# Recognition of a YchJ-like protein by a helical minibinder

The target was a YchJ-like middle NTF2-like domain-containing protein from *Arachnia propionica*, possibly represented by just one of its domains.

Target sequence: MSEACHCDTGRPFDRCCGPILDGSRPAATALALMRSRYTAYVLRDEAYLLASWYPETRPERIDFGGARWTGLVVKDRTDGRAWDRAGSVGLVAHYEEDGEARVLQEVSYFIQEDQRWYYLEGVHGPFGAE

The starting binder was a helical protein of 88 residues.

Starting sequence: SKILKRYLSYKSDIKSLEKNNSKKLSKPKRKELVRQAKATIKRLNLYIKMAKKDPIMSEKEIDDKFDDPEFIEQAEEVIKKLKKAIKQ

Computed backbone of the complex, before any changes:
């Protein structure tokens, strides 16, 4: 039994993001892809982040910076089911940088093309009164 | 943006194919939508098999709107709708 997954689903890593990261299991939904990408940021897995990024919006490199990701909260989602072609996920990611606790708010957009989910782009917060 | 428009146009295969069945799409466009719908059916059947084999995949938090607690039932209904739409 593996340790708990970094994405905070409460599932073991081997039964959550692990198989998605190693390519043995596809991300069935936009939310599953989003969680796998968050875990990839925790693990600093650049190859996975670039491979799961939609080619037209993909950066050449990932700047991990000094952030140490410490938690993920999913706030909402729209569409993004296995049979959808598009979806979005609203999230809050907690991180530590220079000894300070910080928060990233994002609405992440995803599309499913050629039977595979891709991260498309994100809009960063704050969003309104949050 | 151009990419957000692509996002919006990528709504479910069911709605896209149903629009074509109202005879508003070209024959090449319909052929591509049918191909995509068949690929979606194949992929959903794979996901259903995976969900039945792995009990953890069927686990859910009661208040987690982001899991699909009725995934198998919903996916089977989508497959039925896609098969019907392909035949029209």
């Amino acid at each position: 039994m593996s340790e708990a997954c970094h994405c905070d689903t409460g599932r073991p890593f081997d039964r959550c993001c692990g198989p998605i990261l190693d390519g043995s299991r596809p991300a069935a939904t936009a939310l599953a892809l989003m969680r796998s990408r968050y875990t990839a940021y925790v693990l600093r897995d650049e190859a996975y982040l670039l491979a799961s990024w939609y080619p037209e919006t993909r950066p050449e490199r990932i700047d991990f910076g000094g952030a140490r990701w410490t938690g993920l909260v999913v706030k909402d989602r729209t569409d993004g089911r296995a049979w959808d072609r598009a979806g979005s996920v609203g999230l809050v990611a907690h991180y530590e940088e220079d000894g300070e606790a910080r928060v990233l708010q994002e609405v992440s957009y995803f599309i499913q093309e050629d039977q595979r989910w891709y991260y498309l782009e994100g809009v960063h917060g704050p969003f309104g009164a949050e | 943006s151009k990419i957000l428009k692509r996002y919006l146009s990528y709504k479910s295969d069911i709605k896209s194919l149903e629009k074509n069945n109202s005879k508003k799409l070209s024959k090449p466009k319909r052929k591509e939508l049918v191909r995509q719908a068949k690929a979606t059916i194949k992929r959903l059947n794979l996901y259903i098999k995976m969900a039945k084999k792995d009990p953890i995949m069927s686990e859910k938090e009661i208040d987690d709107k982001f899991d699909d607690p009725e995934f198998i039932e919903q996916a089977e209904e989508v497959i039925k709708k896609l098969k019907k739409a392909i035949k029209q």

The site lay largely on target loops, which offered nonpolar surface at Pro26, Ala28, Ala82 and Trp83 and charges at Arg15, Arg25, Glu56 and Arg85. Target strands added Ile111 and Leu120. All structures and outcomes here were computed, and none was measured. Each variant was built on, and compared with, the best design so far, called the reference.

## 1. R43Q+K65L

Binder Arg43 had hydrogen-bonded to the target's Gln112, Gln115 and Ala82 backbone, while Lys65 had grazed target Arg77. Against the target, R43Q+K65L made for a better predicted binder, and both changes were kept.

In a shifted pose, Gln43 hydrogen-bonded to target Gln115, including its backbone, and Leu65 lay against target Arg25. Shedding positive charge near an arginine-rich surface may have helped.

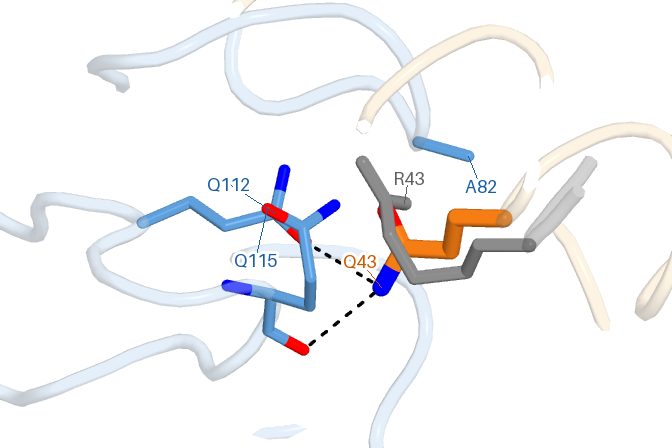
R43Q beside target Ala82, Gln112 and Gln115, with the old side chain gray, the new one orange and target residues blue. In every panel, a dashed line is a polar contact in that particular model; the discussion ignores those that don't recur across predictions.

## 2. Q43H+M57F+F71K

Binder Gln43 had hydrogen-bonded to target Gln115, Met57 had brushed target Arg15, and Phe71 had rested on target Trp83. Predicted binding moved sharply downward, and the reference stood.

The pose shifted. Phe57 met target Arg15, but His43 lacked the glutamine's hydrogen bonds and Lys71 found no steady partner. Losing those bonds or the aromatic contact with the tryptophan could each have been costly.

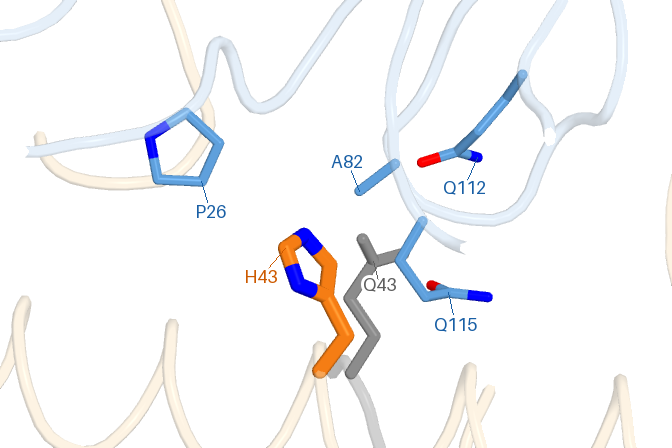
Q43H with target Pro26, Ala82, Gln112 and Gln115.

## 3. L8P+A39S+M57S

Binder Leu8 had made no steady contact, Ala39 had packed against target Gln115, and Met57 had skimmed target Arg15. This variant was expected to bind more strongly than the reference, and replaced it.

Pro8 settled against target Arg85, Ser39 only grazed target Gln115, and Ser57 was free. As the pose shifted, binder Ser1, Ile3 and Leu4 reached target Glu121, Tyr54 and Tyr109, respectively. Proline restricts the backbone and may have helped position this end of the chain.

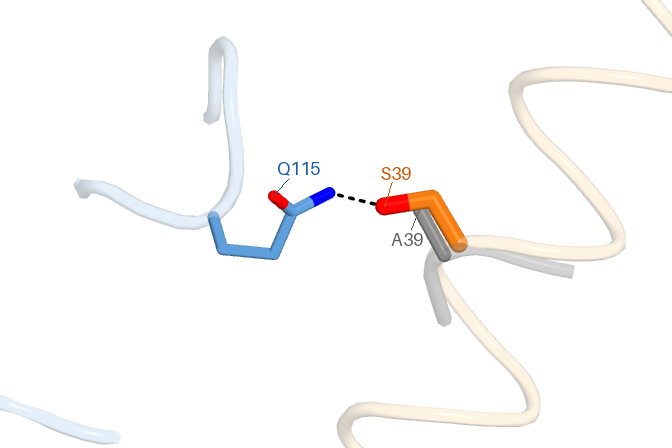
A39S beside target Gln115.

## 4. S1N+S39L+Y47V+D67M

Binder Ser1 had hydrogen-bonded to target Glu121, and Ser39 had grazed target Gln115. Tyr47 had covered the target's Pro26, Ala28 and Ala82, and Asp67 had met its Leu31 and Arg77. The predicted outcome was a large loss, and the changes were dropped.

Asn1 kept the hydrogen bond and Leu39 packed against target Gln115. Val47, however, reached only target Ala28, and Met67 left the interface, making these two the likelier causes.

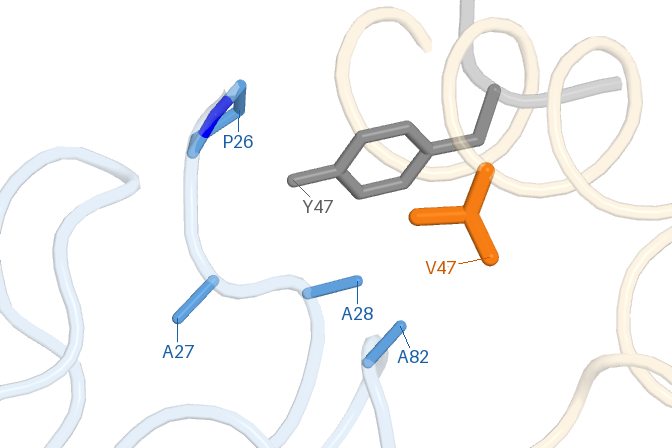
Y47V with target Pro26, Ala27, Ala28 and Ala82.

## 5. Y47V+V78L

Binder Tyr47 had spanned target Pro26, Ala28 and Ala82, and Val78 had touched target Trp83. With both changed, modelled binding weakened greatly, and the reference remained.

No reliable pose emerged. Valine, short and branched close to the backbone, was again a suspect at position 47, though Leu78 could also have crowded the target's tryptophan.

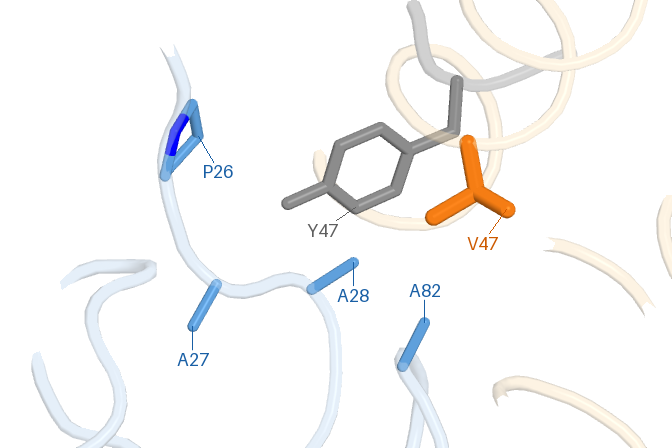
Y47V at the target patch of Pro26, Ala27, Ala28 and Ala82.

## 6. R30H+Q36Y+D54L+E59K

Binder Gln36 had hydrogen-bonded to target Arg85, while Arg30, Asp54 and Glu59 had no steady partners. The predicted strength of binding grew, and all these changes were carried forward.

Tyr36 packed against target Arg85, as aromatic rings often do with arginine, and binder Asp67 gained contact with target Thr29. The other new residues stayed off the target, but indirect effects from them could not be excluded.

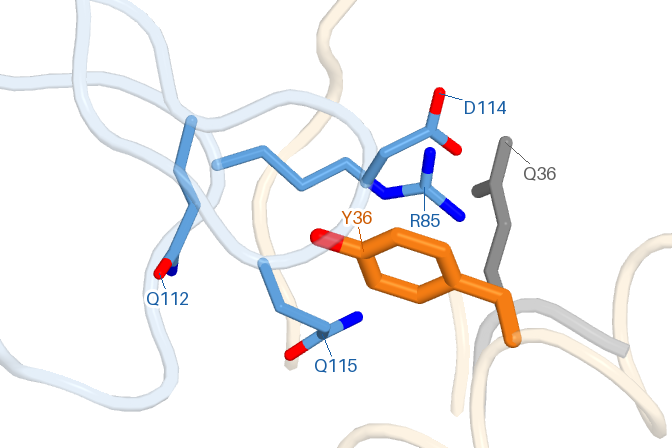
Q36Y with target Arg85, Gln112, Asp114 and Gln115.

## 7. R6E+R35P

Binder Arg6 had formed a salt bridge with target Glu56, and Arg35 had no steady contact. R6E+R35P made for a worse predicted binder and was set aside.

Neither new residue engaged the target. Reversing the charge removed the salt bridge and probably introduced repulsion, while proline may have disturbed the binder's fourth helix.

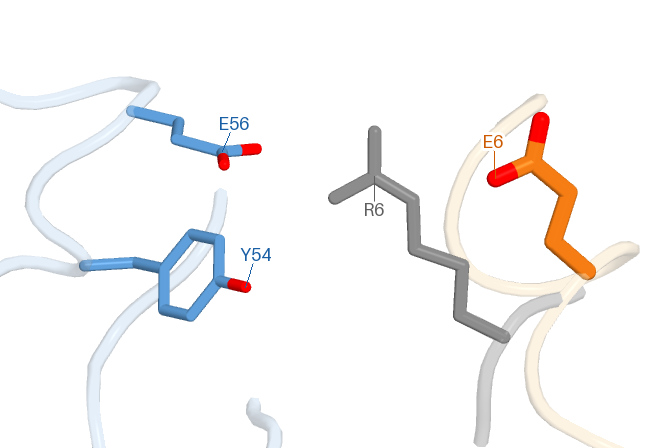
R6E with target Tyr54 and Glu56.

## 8. I3Y+Q43E+A75H

Binder Ile3 had packed against target Tyr54 and Leu120, Gln43 had hydrogen-bonded to the backbone of target Gln115, and Ala75 had touched target Trp83. The direction of predicted binding was steeply downward, so the reference held.

Tyr3 spread onto target Glu56, Thr57 and Ile111, and His75 still met target Trp83. Yet Glu43 lost the backbone hydrogen bond, and binder Asp64 lost its salt bridge to target Arg11. The extra packing apparently did not compensate for these polar losses.

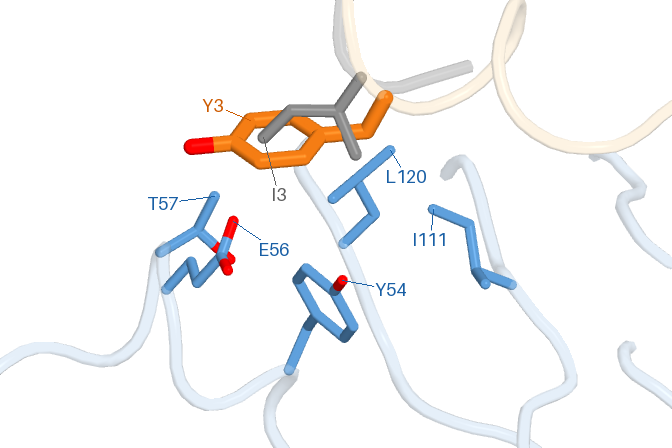
I3Y among target Tyr54, Glu56, Thr57, Ile111 and Leu120.

## 9. L4V+Y7W+T40H

Binder Leu4 had lain on target Tyr109 and Leu120, and Thr40 on target Trp83. Tyr7 had hydrogen-bonded to the target's Tyr54 and Glu113 and packed against its Arg85 and Ile111. Binding was expected to be far weaker than the reference's, and the variant was discarded.

Trp7 reached target Leu120, and His40 added hydrogen bonds to target Gln115 and the Ala82 backbone. But Val4 lost contact, and binder Ile3 left target Tyr54. The first helix may have been loosened by the shorter valine or the bulkier tryptophan.

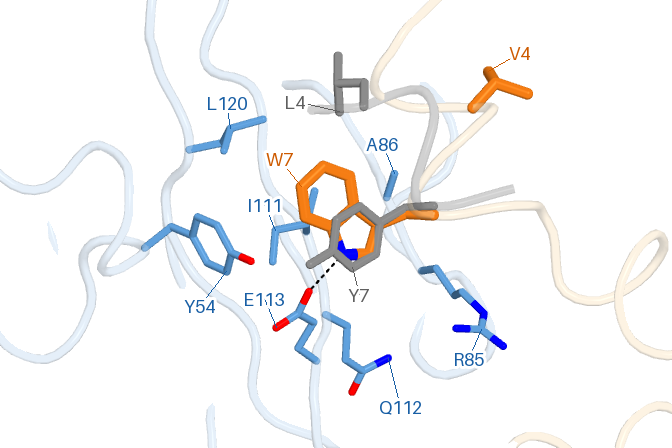
Y7W and L4V with target residues including Tyr54, Arg85, Ile111, Glu113 and Leu120.

## 10. S22K+H30N+Y36Q+M50I

Binder Tyr36 had packed against target Arg85 and Met50 against target Arg25, while Ser22 and His30 had no steady contacts. The computed outcome was a loss, and nothing was kept.

Gln36 still engaged target Arg85, now with a hydrogen bond, and Lys22 and Asn30 stayed clear. Ile50 lost target Arg25, and the binder's first helix gave up some packing. Methionine's flexible reach may have been missed.

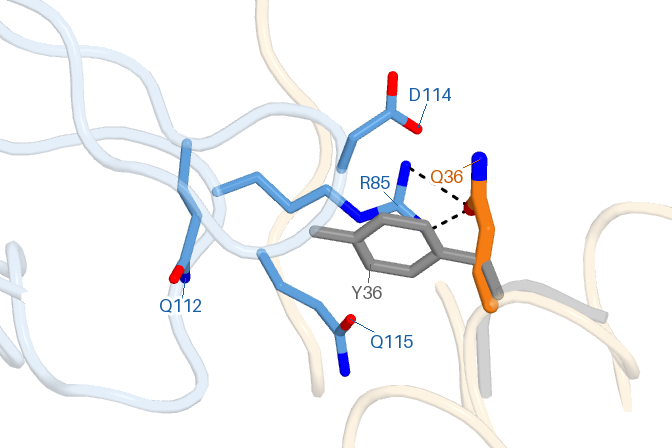
Y36Q with target Arg85, Gln112, Asp114 and Gln115.

## 11. Y10E+M50L+L65I+D67S

Binder Tyr10 had rested on target Trp83, and Met50 and Leu65 on target Arg25. Asp67 had touched target Thr29 and Leu31 and formed a salt bridge with target Arg77. When these changes were applied, predicted binding weakened severely, leaving the reference in place.

The variant had no dependable pose. Replacing a ring with a charge beside the tryptophan and removing the salt-bridging acid were both plausible causes.

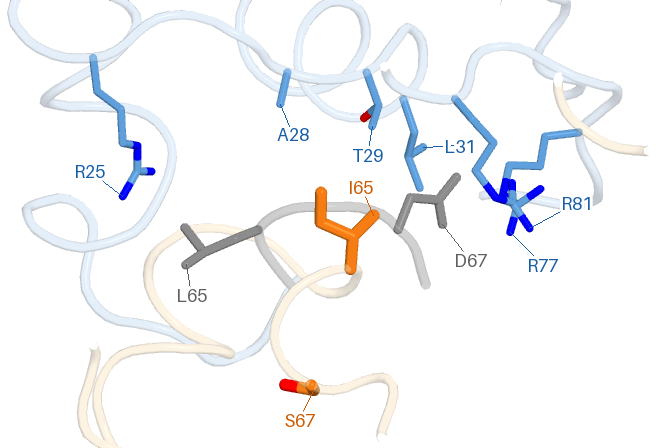
D67S and L65I laid onto the reference pose, with target Arg25, Ala28, Thr29, Leu31, Arg77 and Arg81.

## 12. Y7D+Y47V

Binder Tyr7 had contacted target Tyr54, Arg85, Ile111 and Glu113, and Tyr47 had covered target Pro26, Ala28 and Ala82. The predicted strength of binding shrank greatly, and the pair was rejected.

In a shifted pose, Asp7 retained only a backbone hydrogen bond to target Arg85, Val47 touched only target Ala28, and binder Arg6 lost its salt bridge. A small acid probably could not replace the ring against target Ile111, although every Val47 variant had fared poorly.

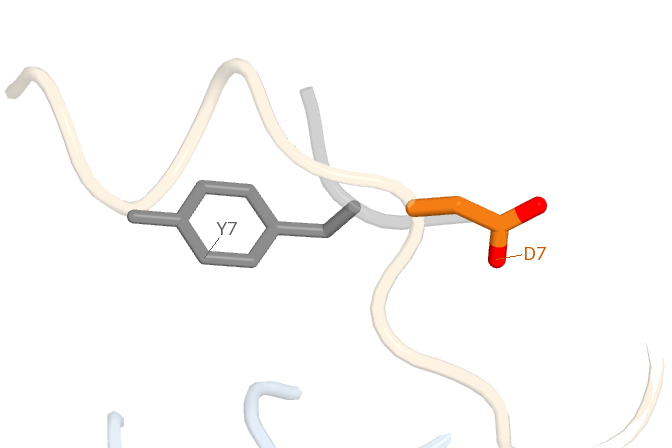
Y7D with the old binder laid onto the new pose, where no target residue was close enough to draw.

## 13. P8K+D13L+D64N+A75F

Binder Pro8 had packed against target Arg85 and Ala75 against target Trp83. Asp13 and Asp64 had formed salt bridges with target Arg85 and Arg11, respectively. The changes made for a much worse predicted binder and were dropped.

No pose could be assigned with confidence. Removing the acids and adding a lysine probably spoiled the charge match with the target's arginines, and Phe75 may have added crowding.

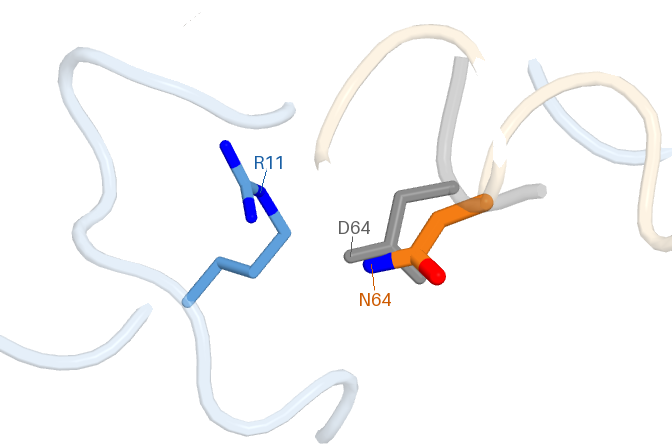
D64N laid onto the reference pose, beside target Arg11.

## 14. P8L+Y36Q+S39A+T40I

Binder Pro8 and Tyr36 had packed against target Arg85, Ser39 against target Gln115, and Thr40 against target Trp83. Predicted binding moved downward, and the reference was retained.

Gln36 hydrogen-bonded to target Arg85, Ala39 grazed target Gln115, and Ile40 stayed on target Trp83. Leu8 lost contact, and the binder's N-terminal end released target Glu121, Tyr54 and Tyr109. This undid the gains of variant 3, suggesting that Pro8, perhaps with Ser39, had positioned that segment.

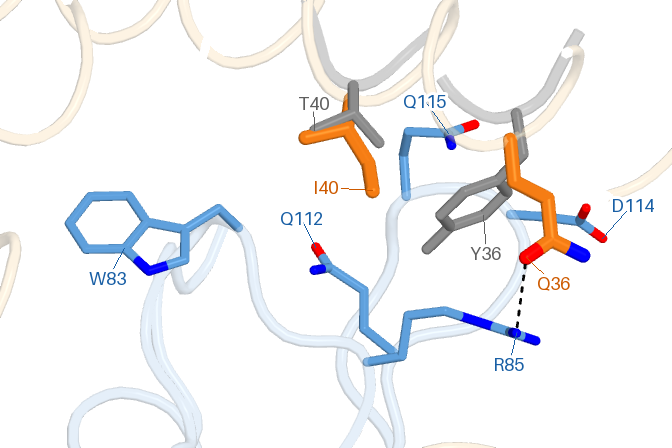
Y36Q and T40I with target Trp83, Arg85, Gln112, Asp114 and Gln115.

## 15. Y7F+Y10F+Q74N

Binder Tyr7 had hydrogen-bonded to target Tyr54 and Glu113 while packing against target Arg85 and Ile111. Tyr10 and Gln74 had touched target Trp83. Binding was expected to be stronger than the reference's, and this variant took its place.

Phe7 kept the packing without the hydrogen bonds, Phe10 stayed on the tryptophan, and Asn74 only grazed it. The contacts did not explain the gain, though phenylalanine may have been easier to bury than tyrosine.

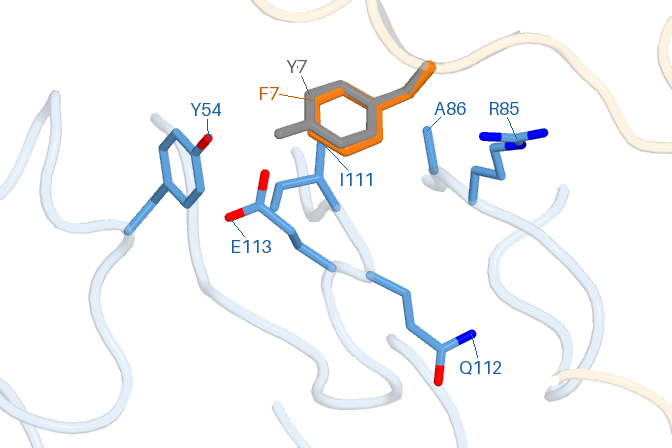
Y7F with target Tyr54, Arg85, Ala86, Ile111, Gln112 and Glu113.

## 16. F7Y+Y36Q

Binder Phe7 had packed against target Arg85 and Ile111, and Tyr36 against the same arginine. The predicted outcome was essentially no change, and the reference stayed.

Tyr7 regained its hydrogen bonds to target Tyr54 and Glu113, and Gln36 hydrogen-bonded to target Arg85. Unless their effects cancelled, both positions tolerated either residue, perhaps because the new bonds merely replaced bonds to water.

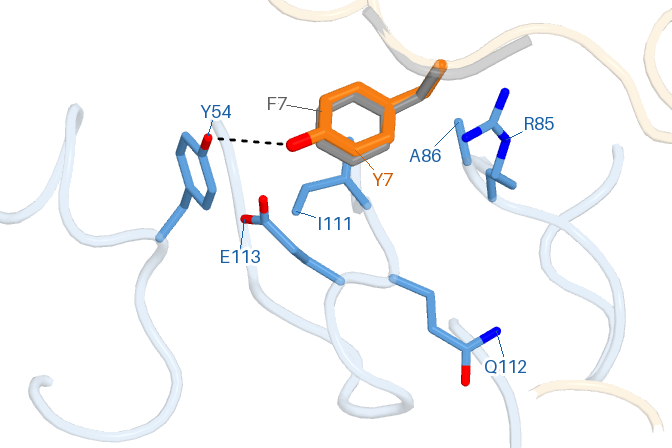
F7Y with target Tyr54, Arg85, Ala86, Ile111, Gln112 and Glu113.

## 17. F7Y+F10V+D67E

Binder Phe7 had lain against target Arg85 and Ile111, Phe10 against target Trp83, and Asp67 against target Thr29, Leu31 and Arg77. With these changes applied, modelled binding weakened, and they were not kept.

Tyr7 behaved as before, and Glu67 preserved the aspartate's contacts, including the salt bridge. Val10 only skimmed target Trp83 and Asp84, so the missing ring was the likeliest cause.

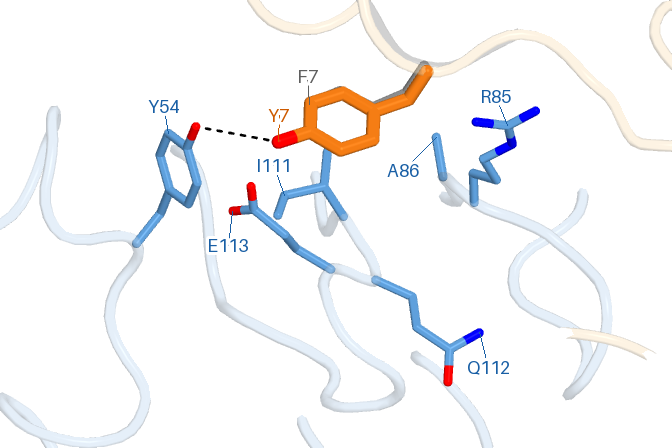
F7Y among target residues including Tyr54, Arg85, Ile111 and Glu113.

## 18. F7Y+Y47L

Binder Phe7 had packed against target Arg85 and Ile111, and Tyr47 against target Pro26, Ala28 and Ala82. The predicted strength of binding persisted at about the same level, and the reference was unchanged.

Tyr7 hydrogen-bonded to target Tyr54, and binder Ser39 to target Gln115. Leu47, like valine earlier, touched only target Ala28, so lost contacts alone could not explain the Val47 results. Leucine's greater length or better fit in a helix may have mattered, as may the changes accompanying valine.

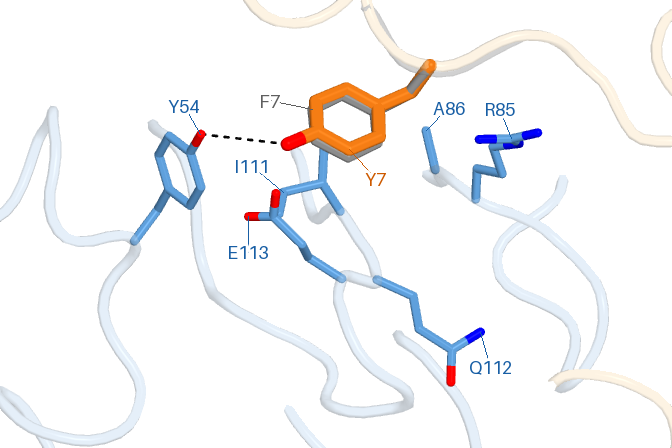
F7Y shown with target Tyr54, Arg85, Ile111 and Glu113.

## 19. F10M+M50F+D68Q

Binder Phe10 had rested on target Trp83, Asp68 had brushed it, and Met50 had packed against target Arg25. The changes made for a far worse predicted binder and were discarded.

Met10 stayed on the tryptophan, and Gln68 packed against it and target Arg81. Phe50 lost contact, however, and the shifted pose cost the binder packing against target Arg11, Arg77 and Ala82. A poor fit at position 50 was plausible, as was the loss of the ring at 10.

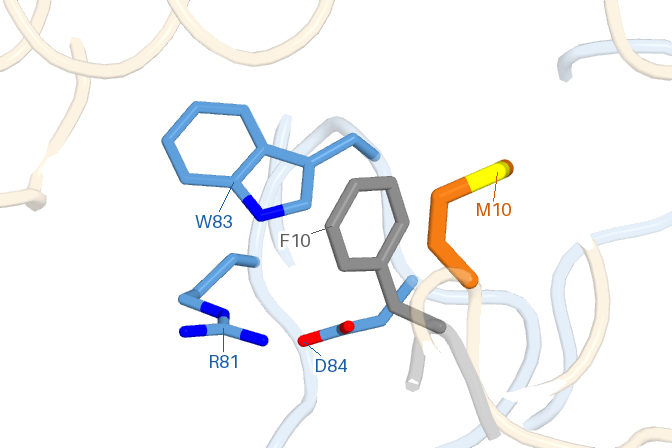
F10M with target Arg81, Trp83 and Asp84.

## What the target asked of a binder

The best design was variant 15, which also carried the changes of variants 1, 3 and 6. It was predicted to bind far better than the start, with a confidently modelled interface.

Final sequence: SKILKRFPSFKSDIKSLEKNNSKKLSKPKHKELVRYAKSTIKQLNLYIKMAKKLPISSKKEIDDLFDDPEFIENAEEVIKKLKKAIKQ

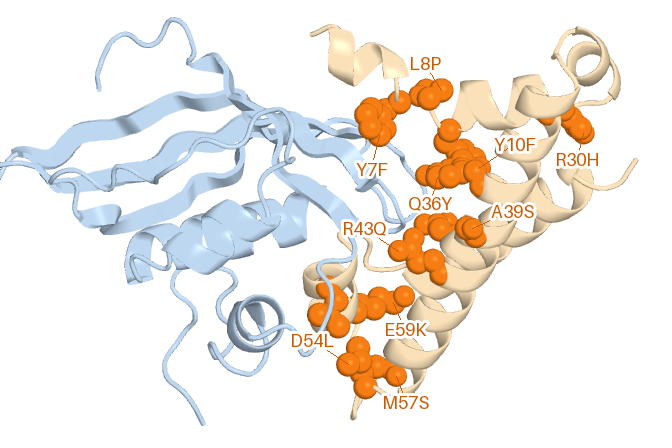
The final complex, with the target pale blue, the binder pale orange and side chains that differ from the start as orange spheres.

The predictions favored a largely nonpolar collar around target Trp83, formed by binder Phe10, Thr40, Leu44, Phe71 and Val78, with rings preferred at 10 and 71. Binder Ile3 and Leu4 covered target Leu120, apparently helped by Pro8. Position 7 accepted phenylalanine or tyrosine against target Arg85 and Ile111, position 36 tyrosine or glutamine against target Arg85, and position 47 tyrosine or leucine over target Ala28. Binder Met50 and Leu65 lay along target Arg25.

The favored polar contacts were complementary. Binder Asp13, Glu61, Asp64 and Asp67 paired with target Arg85, Arg15, Arg11 and Arg77, binder Arg6 paired with target Glu56, and binder Gln43 hydrogen-bonded to target Gln112 and Gln115.

The predictions disfavored variants that removed these salt bridges, shortened binder position 4, placed valine at 10 or 47, or replaced Gln43 or Met50. Because changes always came in groups, these preferences remained inferences. Added contacts from bulkier side chains did not rescue variants that loosened the existing interface.